Designing a minibinder against an archaeal cupin

The target is a cupin type-2 domain-containing protein from Archaea.

Target sequence: MFVGHYKDVPEKNTGFEGVTIRWLVSPKLGAKNFAMRYFVMKKGSEIPIHQHDWEHEIFIVRGEGIITNGKEEFHVKEGNFLYVPPNEPHGYKATGETLEFLCIIPAKKEAIPEEEWA

Starting binder sequence: SERQIRQTQRQIVRVMRQIFRVEQQIRENAKAMKKGSKKAKKQMKKLVRQLQQLLQQLKQLMQQLRRLGFKPGFMLTSAYRSSLKILREAKQ

The two are predicted to dock like this:
């Protein structure tokens, strides 16, 4: 059993301005089925709309923003949760001072960076 | 420099939005192709060329981030690979 605090996990750059990721749980920790990631998005930052063949389970921990699938926009805030099916387009914009969320994905080779397998 | 990194990141966001729009057009056009439309077959070749050009731009921007000492990150590289898969499927 492992117990940690998310602030003790290093923030990594996502390639997008104002957006960081923490890999809280991954195969590196021994997780075989799921990875858990924590995102912090500063006000006005964006993860541009994109898609891939794995699903997401998302819980909004703090703040507020807009999530889109390219057809609809969903206003989200603390306490909202989302399911993003495989191959569904998704993009994120932080509209509050922050948008912070947990994102759970399958522990698939193509979904997990190499450093999180070792 | 930090300024050059931010400029490159903003360009990446713009290119990714364009990639998504072309991918949507490819999906819509594929439906018309299944119905036998000659216009859709011709349009698909145009859309495939557009997607190829945008993916080349994205790859160059990711390389530019690396030259500036900024690792593009897994989210960006996996989005690129997913769009490459869409391109390969559209060529068939």

All structures and binding changes here are computed predictions, not laboratory measurements.

Design 1. Gln9Met + Pro72Ile + Phe74Glu + Ile86Phe alters the starting binder, whose Gln9 and Pro72 hydrogen-bond to the target's Gly15 backbone. Phe74 rests on target Ala111, Ile112 and Pro113, and Ile86 on target Gln51. If we introduce these replacements, we see looser predicted binding. Both hydrogen bonds disappear, Phe86 disengages, and Glu74 touches target Trp23 and Pro113, nonpolar neighbours that probably suit a charge poorly.

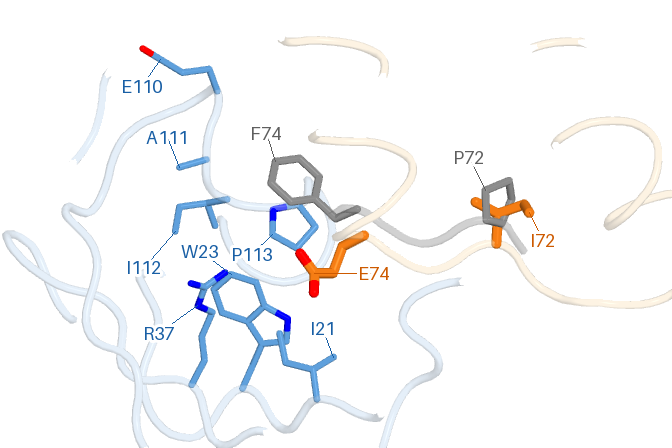
Phe74Glu and Pro72Ile, old side chains gray and new ones orange, with target residues including Trp23 and Pro113 in blue. The close-ups each come from a single predicted structure, whose polar contacts are dashed; the text counts only contacts that most of the models share.

Design 2. Phe74His + Ser82Asn changes the same ring and a serine lying against target His52. The binder ends up with about the same predicted binding. His74 keeps target Ala111 and Pro113, while Asn82 hydrogen-bonds to the target's Gln51 backbone, perhaps offsetting losses that include binder Gln9's hydrogen bond.

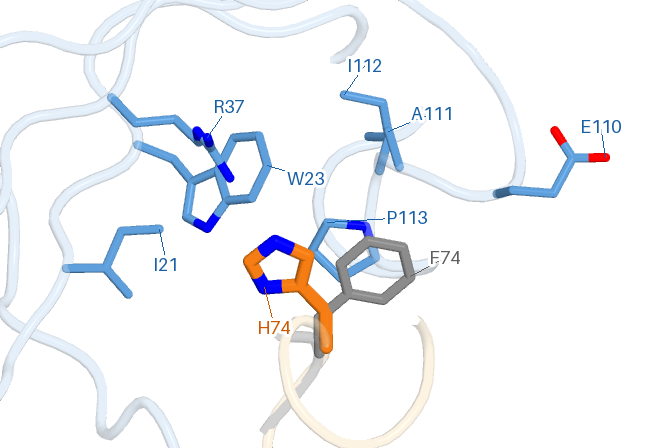
Phe74His with target Ala111, Ile112 and Pro113.

Design 3. Arg6His + Arg10Tyr replaces two arginines that meet target Glu17, the second through a salt bridge. Bottom line: predicted binding is essentially unaffected. His6 still touches that glutamate and Tyr10 has no lasting partner, so this salt bridge appears dispensable.

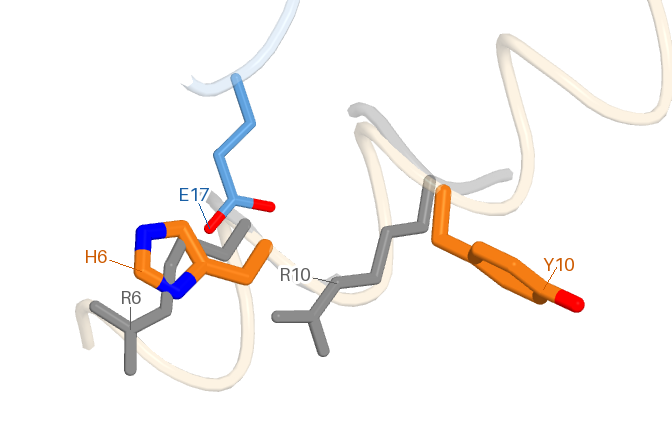
Arg6His and Arg10Tyr with target Glu17.

Design 4. Arg6His + Phe20Met + Phe70Ser + Pro72Thr revisits binder positions 6 and 72 and replaces two rings: Phe20, against target Ile49, Gly70 and Pro89, and Phe70, against target Asn13 and Gly15. Think of it as a predicted downgrade. His6 hydrogen-bonds to target Glu17 and Met20 stays engaged, but Ser70 lets go and Thr72 only grazes the target. A weaker hold by the binder's loop may be the cost.

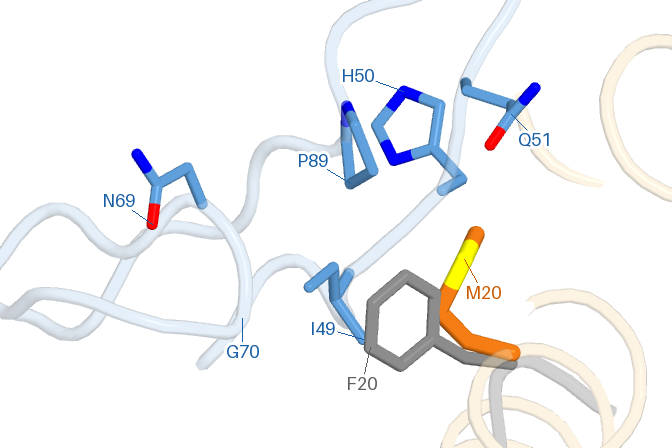
Phe20Met with target Ile49, His50, Gln51 and Pro89.

Design 5. Arg6Tyr + Phe74Leu changes the binder's contacts with target Glu17 and the Ala111 to Pro113 stretch. With this pair, we can expect looser binding. Both new side chains keep their partners, yet binder Pro72 loses its backbone bond and Lys85 its salt bridge to target Asp53. Leucine may seat the third helix differently from a flat ring, though its effect is not isolated.

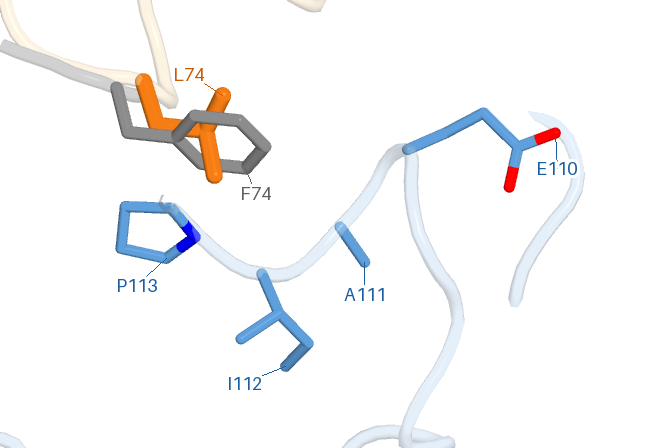
Phe74Leu with target Ala111, Ile112 and Pro113.

Design 6. Arg17Lys + Phe20Asp + Leu76Glu + Ala79His replaces the Phe20 ring, a salt bridge to target Glu46, a leucine on target Phe16 and an alanine grazing target His50. The binder ends up binding far worse in the prediction. It cannot be placed reliably, so its contacts are unknown. Burying carboxylates against hydrophobic surfaces is a plausible penalty.

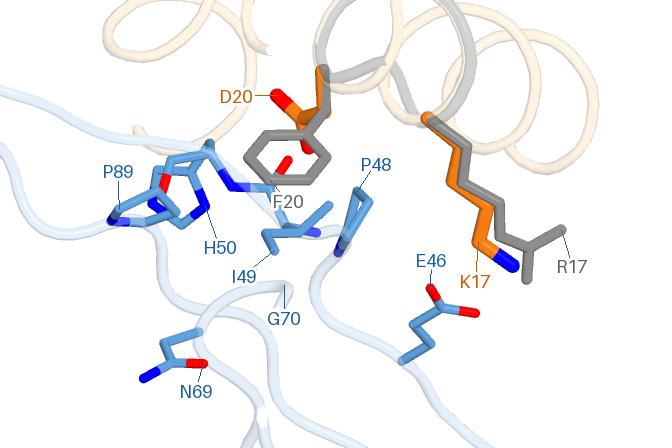
Phe20Asp and Arg17Lys, overlaid on the earlier pose, with target Glu46, Ile49 and Pro89.

Design 7. Arg6Tyr + Met16Asn + Arg17Met + Phe20Gln runs along the binder's first helix, where Met16 covers target Phe16 and Pro48, and the others meet target Glu17, Glu46 and the Ile49 patch. Bottom line: much poorer predicted binding. No dependable bound arrangement emerges. Polar amides probably cover these nonpolar patches badly, and methionine cannot form a salt bridge.

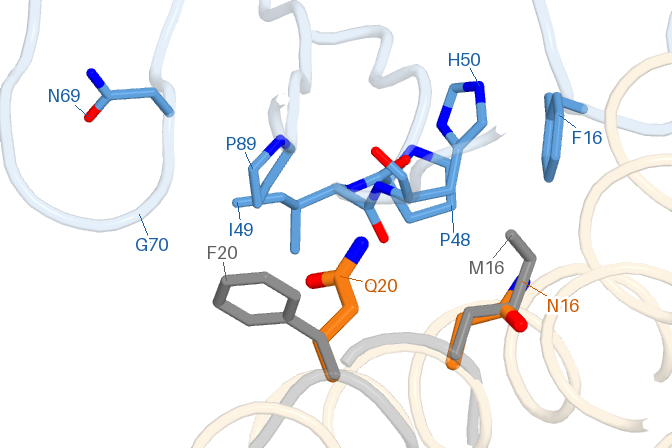
Phe20Gln and Met16Asn, overlaid on the earlier pose, with target Phe16, Pro48 and Ile49.

Design 8. Gln9Val + Phe74Leu replaces the glutamine bonded to target Gly15 and the ring beside target Pro113. Count this as a downgrade to modelled binding. Val9 touches target Gly15 and Phe16 without a hydrogen bond, and Leu74 keeps the ring's partners. Binder Phe70, Pro72 and Leu76 each lose a contact with the target's Asn13 to Phe16 loop, suggesting a poorer fit there.

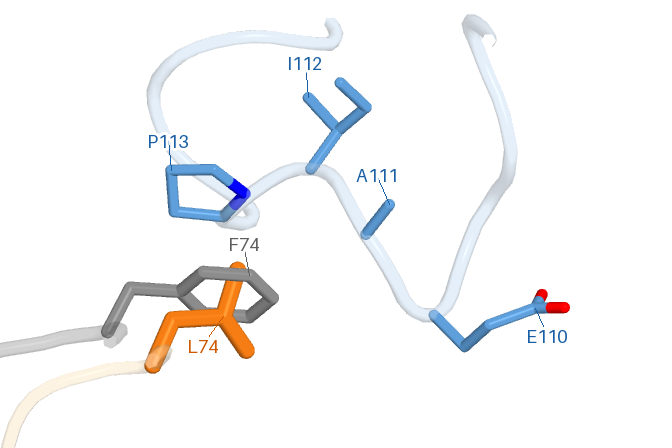
Phe74Leu with target Glu110 through Pro113.

Design 9. Phe20Gln + Arg49Gln + Phe74Trp + Ser78Tyr changes the rings on target Ile49 and Pro113, an arginine without steady contact, and a serine brushing target Trp54 and Glu110. If we make these replacements, predicted binding loosens. Trp74 adds target Trp23 and a bond to the Ala111 backbone, and Tyr78 lies against target His52, Trp54 and Glu110. Gln20 retains only target Ile49, a loss of coverage that may outweigh those gains.

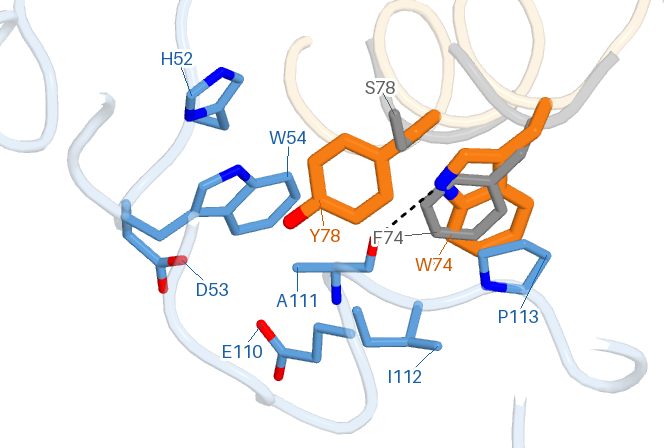
Phe74Trp and Ser78Tyr with target His52, Trp54, Glu110 and Ala111.

Design 10. Arg17Asn + Glu23Asp shortens the arginine paired with target Glu46 and a glutamate skimming target Gln51. The binder is predicted to bind about as well as before. Asp23 has no steady partner, but Asn17 hydrogen-bonds to target Glu46 and the Ile49 backbone, plausibly standing in for the salt bridge. Binder Pro72's backbone bond also goes, so it seems inessential.

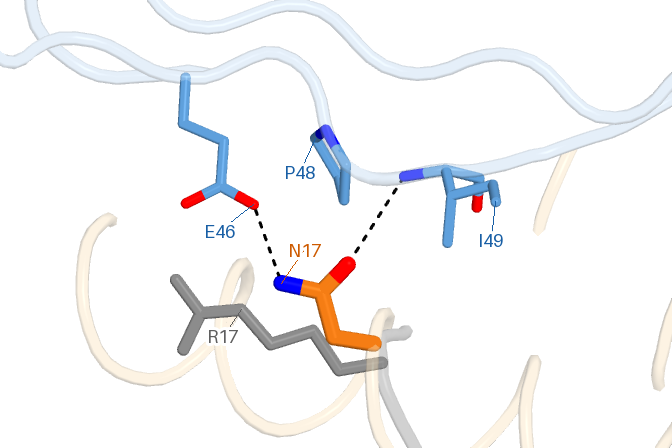
Arg17Asn with target Glu46, Pro48 and Ile49.

Design 11. Val13Phe + Phe74Arg replaces a valine on target Pro48 and the ring on target Ala111 to Pro113. Bottom line: far poorer computed binding. Phe13 adds target Glu46, while Arg74 loses target Ile112. These modest shifts do not explain so large a drop, though crowding at binder position 13 or charge at 74 could contribute.

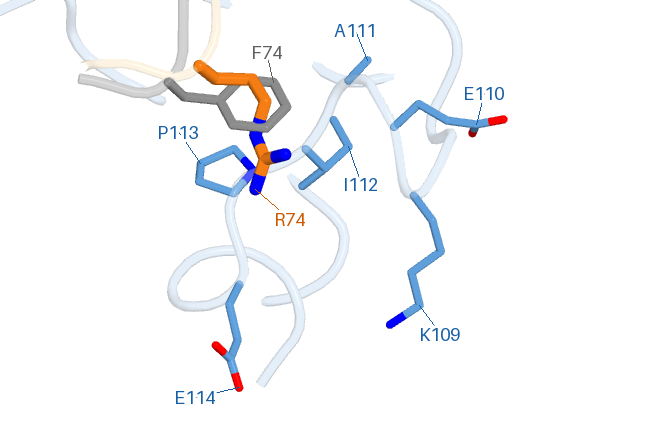
Phe74Arg with target Ala111, Ile112 and Pro113.

Design 12. Lys34Ala + Arg49Gln + Leu58Gln + Gln64Arg changes residues in the binder's first two helices, none in steady contact with the target. Think of it as a predicted upgrade, which succeeds the starting binder as the running best. The new residues also stay off the target, but binder Val13 gains target Phe16 and Ser82 hydrogen-bonds to target His52. The effect is presumably indirect and cannot be assigned to one replacement.

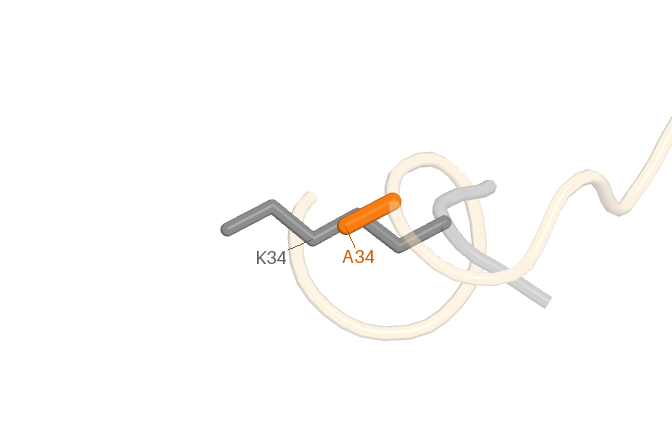
Lys34Ala, with no target residue near enough to draw.

Design 13. Phe74Tyr + Met75Thr changes the ring on target Ala111 to Pro113 and a methionine touching target Thr14, Phe39 and Ile47. Introducing both gives tighter predicted binding, and they join the running best. Tyr74 trades target Ile112 for Trp23 and hydrogen-bonds to the Ala111 backbone. Thr75 touches target Thr14 and Phe16, pairing backbones with the former. Adding hydrogen bonds while keeping a ring may explain the gain.

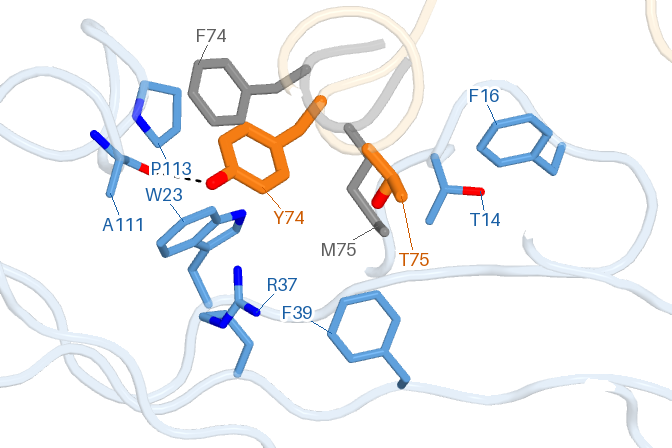
Phe74Tyr and Met75Thr with target Thr14, Phe16, Trp23 and Ala111.

Design 14. Val13Leu + Arg17Ala + Phe70Asp + Leu76Phe alters the contacts with target Pro48, Glu46 and the Asn13 to Phe16 loop, where binder Leu76 now pairs backbones with target Thr14. The binder ends up far behind the running best in predicted binding. Its placement is too uncertain to read contacts. Alanine cannot hydrogen-bond as Asn17 does, aspartate removes a ring, and the larger side chains may crowd target Phe16.

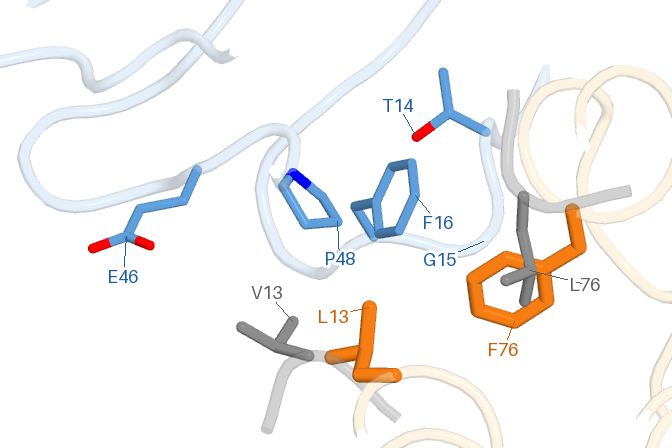
Leu76Phe and Val13Leu, overlaid on the earlier pose, with target Phe16 and Pro48.

Design 15. Lys71Thr + Thr77Val replaces a loop lysine whose backbone bonds to target Asn13 and a third-helix threonine with no lasting contact. Bottom line: improved predicted binding, and both carry forward. Thr71 keeps the bond and Val77 stays off the target. Binder Tyr74 moves its hydrogen bond to the target's Glu110 backbone and trades Trp23 for Ile112, while binder Thr75 loses its backbone pairing. These exchanges do not clearly explain the gain.

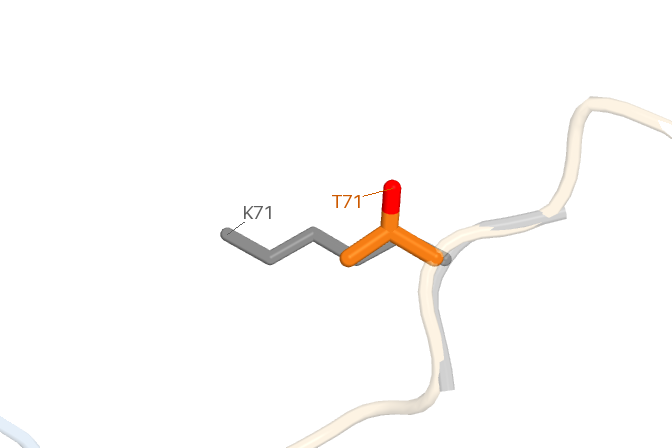
Lys71Thr, with no target residue near enough to draw.

Design 16. Val13His + Arg17Asn + Tyr74Ser + Leu76Asn replaces two aliphatic residues on target Phe16, the salt bridge to target Glu46 and the ring spanning target Glu110 to Pro113. Think of it as a large predicted downgrade. His13 hydrogen-bonds to target Glu46 and Asn76 keeps its backbone bond, but Asn17 hardly reaches the target and Ser74 retains only target Pro113. Lost hydrophobic coverage is the likely cause.

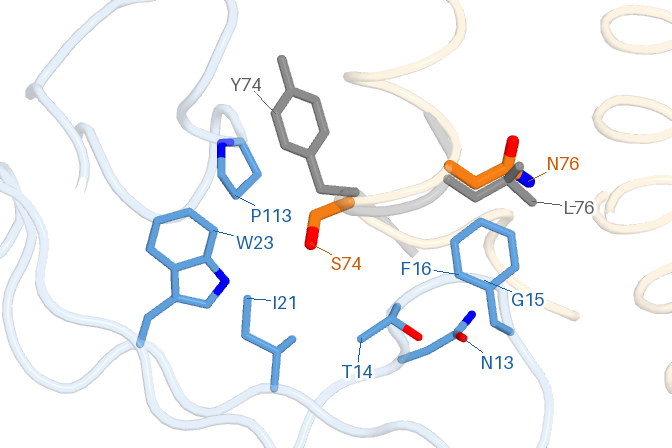
Tyr74Ser and Leu76Asn with target Thr14, Phe16 and Pro113.

The overall best is design 15, predicted to bind far better than the start, with a confidently modelled interface. It carries Lys34Ala + Arg49Gln + Leu58Gln + Gln64Arg + Lys71Thr + Phe74Tyr + Met75Thr + Thr77Val.

Final binder sequence: SERQIRQTQRQIVRVMRQIFRVEQQIRENAKAMAKGSKKAKKQMKKLVQQLQQLLQQQKQLMQRLRRLGFTPGYTLVSAYRSSLKILREAKQ

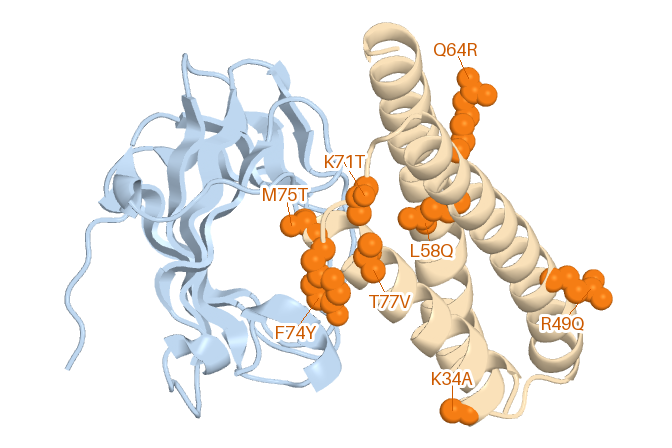
The final complex, target pale blue and binder pale orange, with side chains that differ from the start as orange spheres.

The predictions favor hydrophobic coverage edged with hydrogen bonds, though each positional preference is inferred from combined replacements. Binder Val13, Met16 and Leu76 suit the target's Phe16 and Pro48 patch as moderately sized nonpolar residues. Rings are favored at binder position 20, against target Ile49 and Pro89, at 70, against target Asn13 and Gly15, and at 74, where tyrosine both covers target Glu110 to Pro113 and bonds to its backbone. Binder position 17 appears to need a polar partner for target Glu46, while the backbones of binder Thr71, Gly73 and Leu76 hold target Asn13 and Thr14. The predictions disfavor combinations that put charges or small polar groups at the hydrophobic positions, enlarge binder Val13, or place leucine at 74.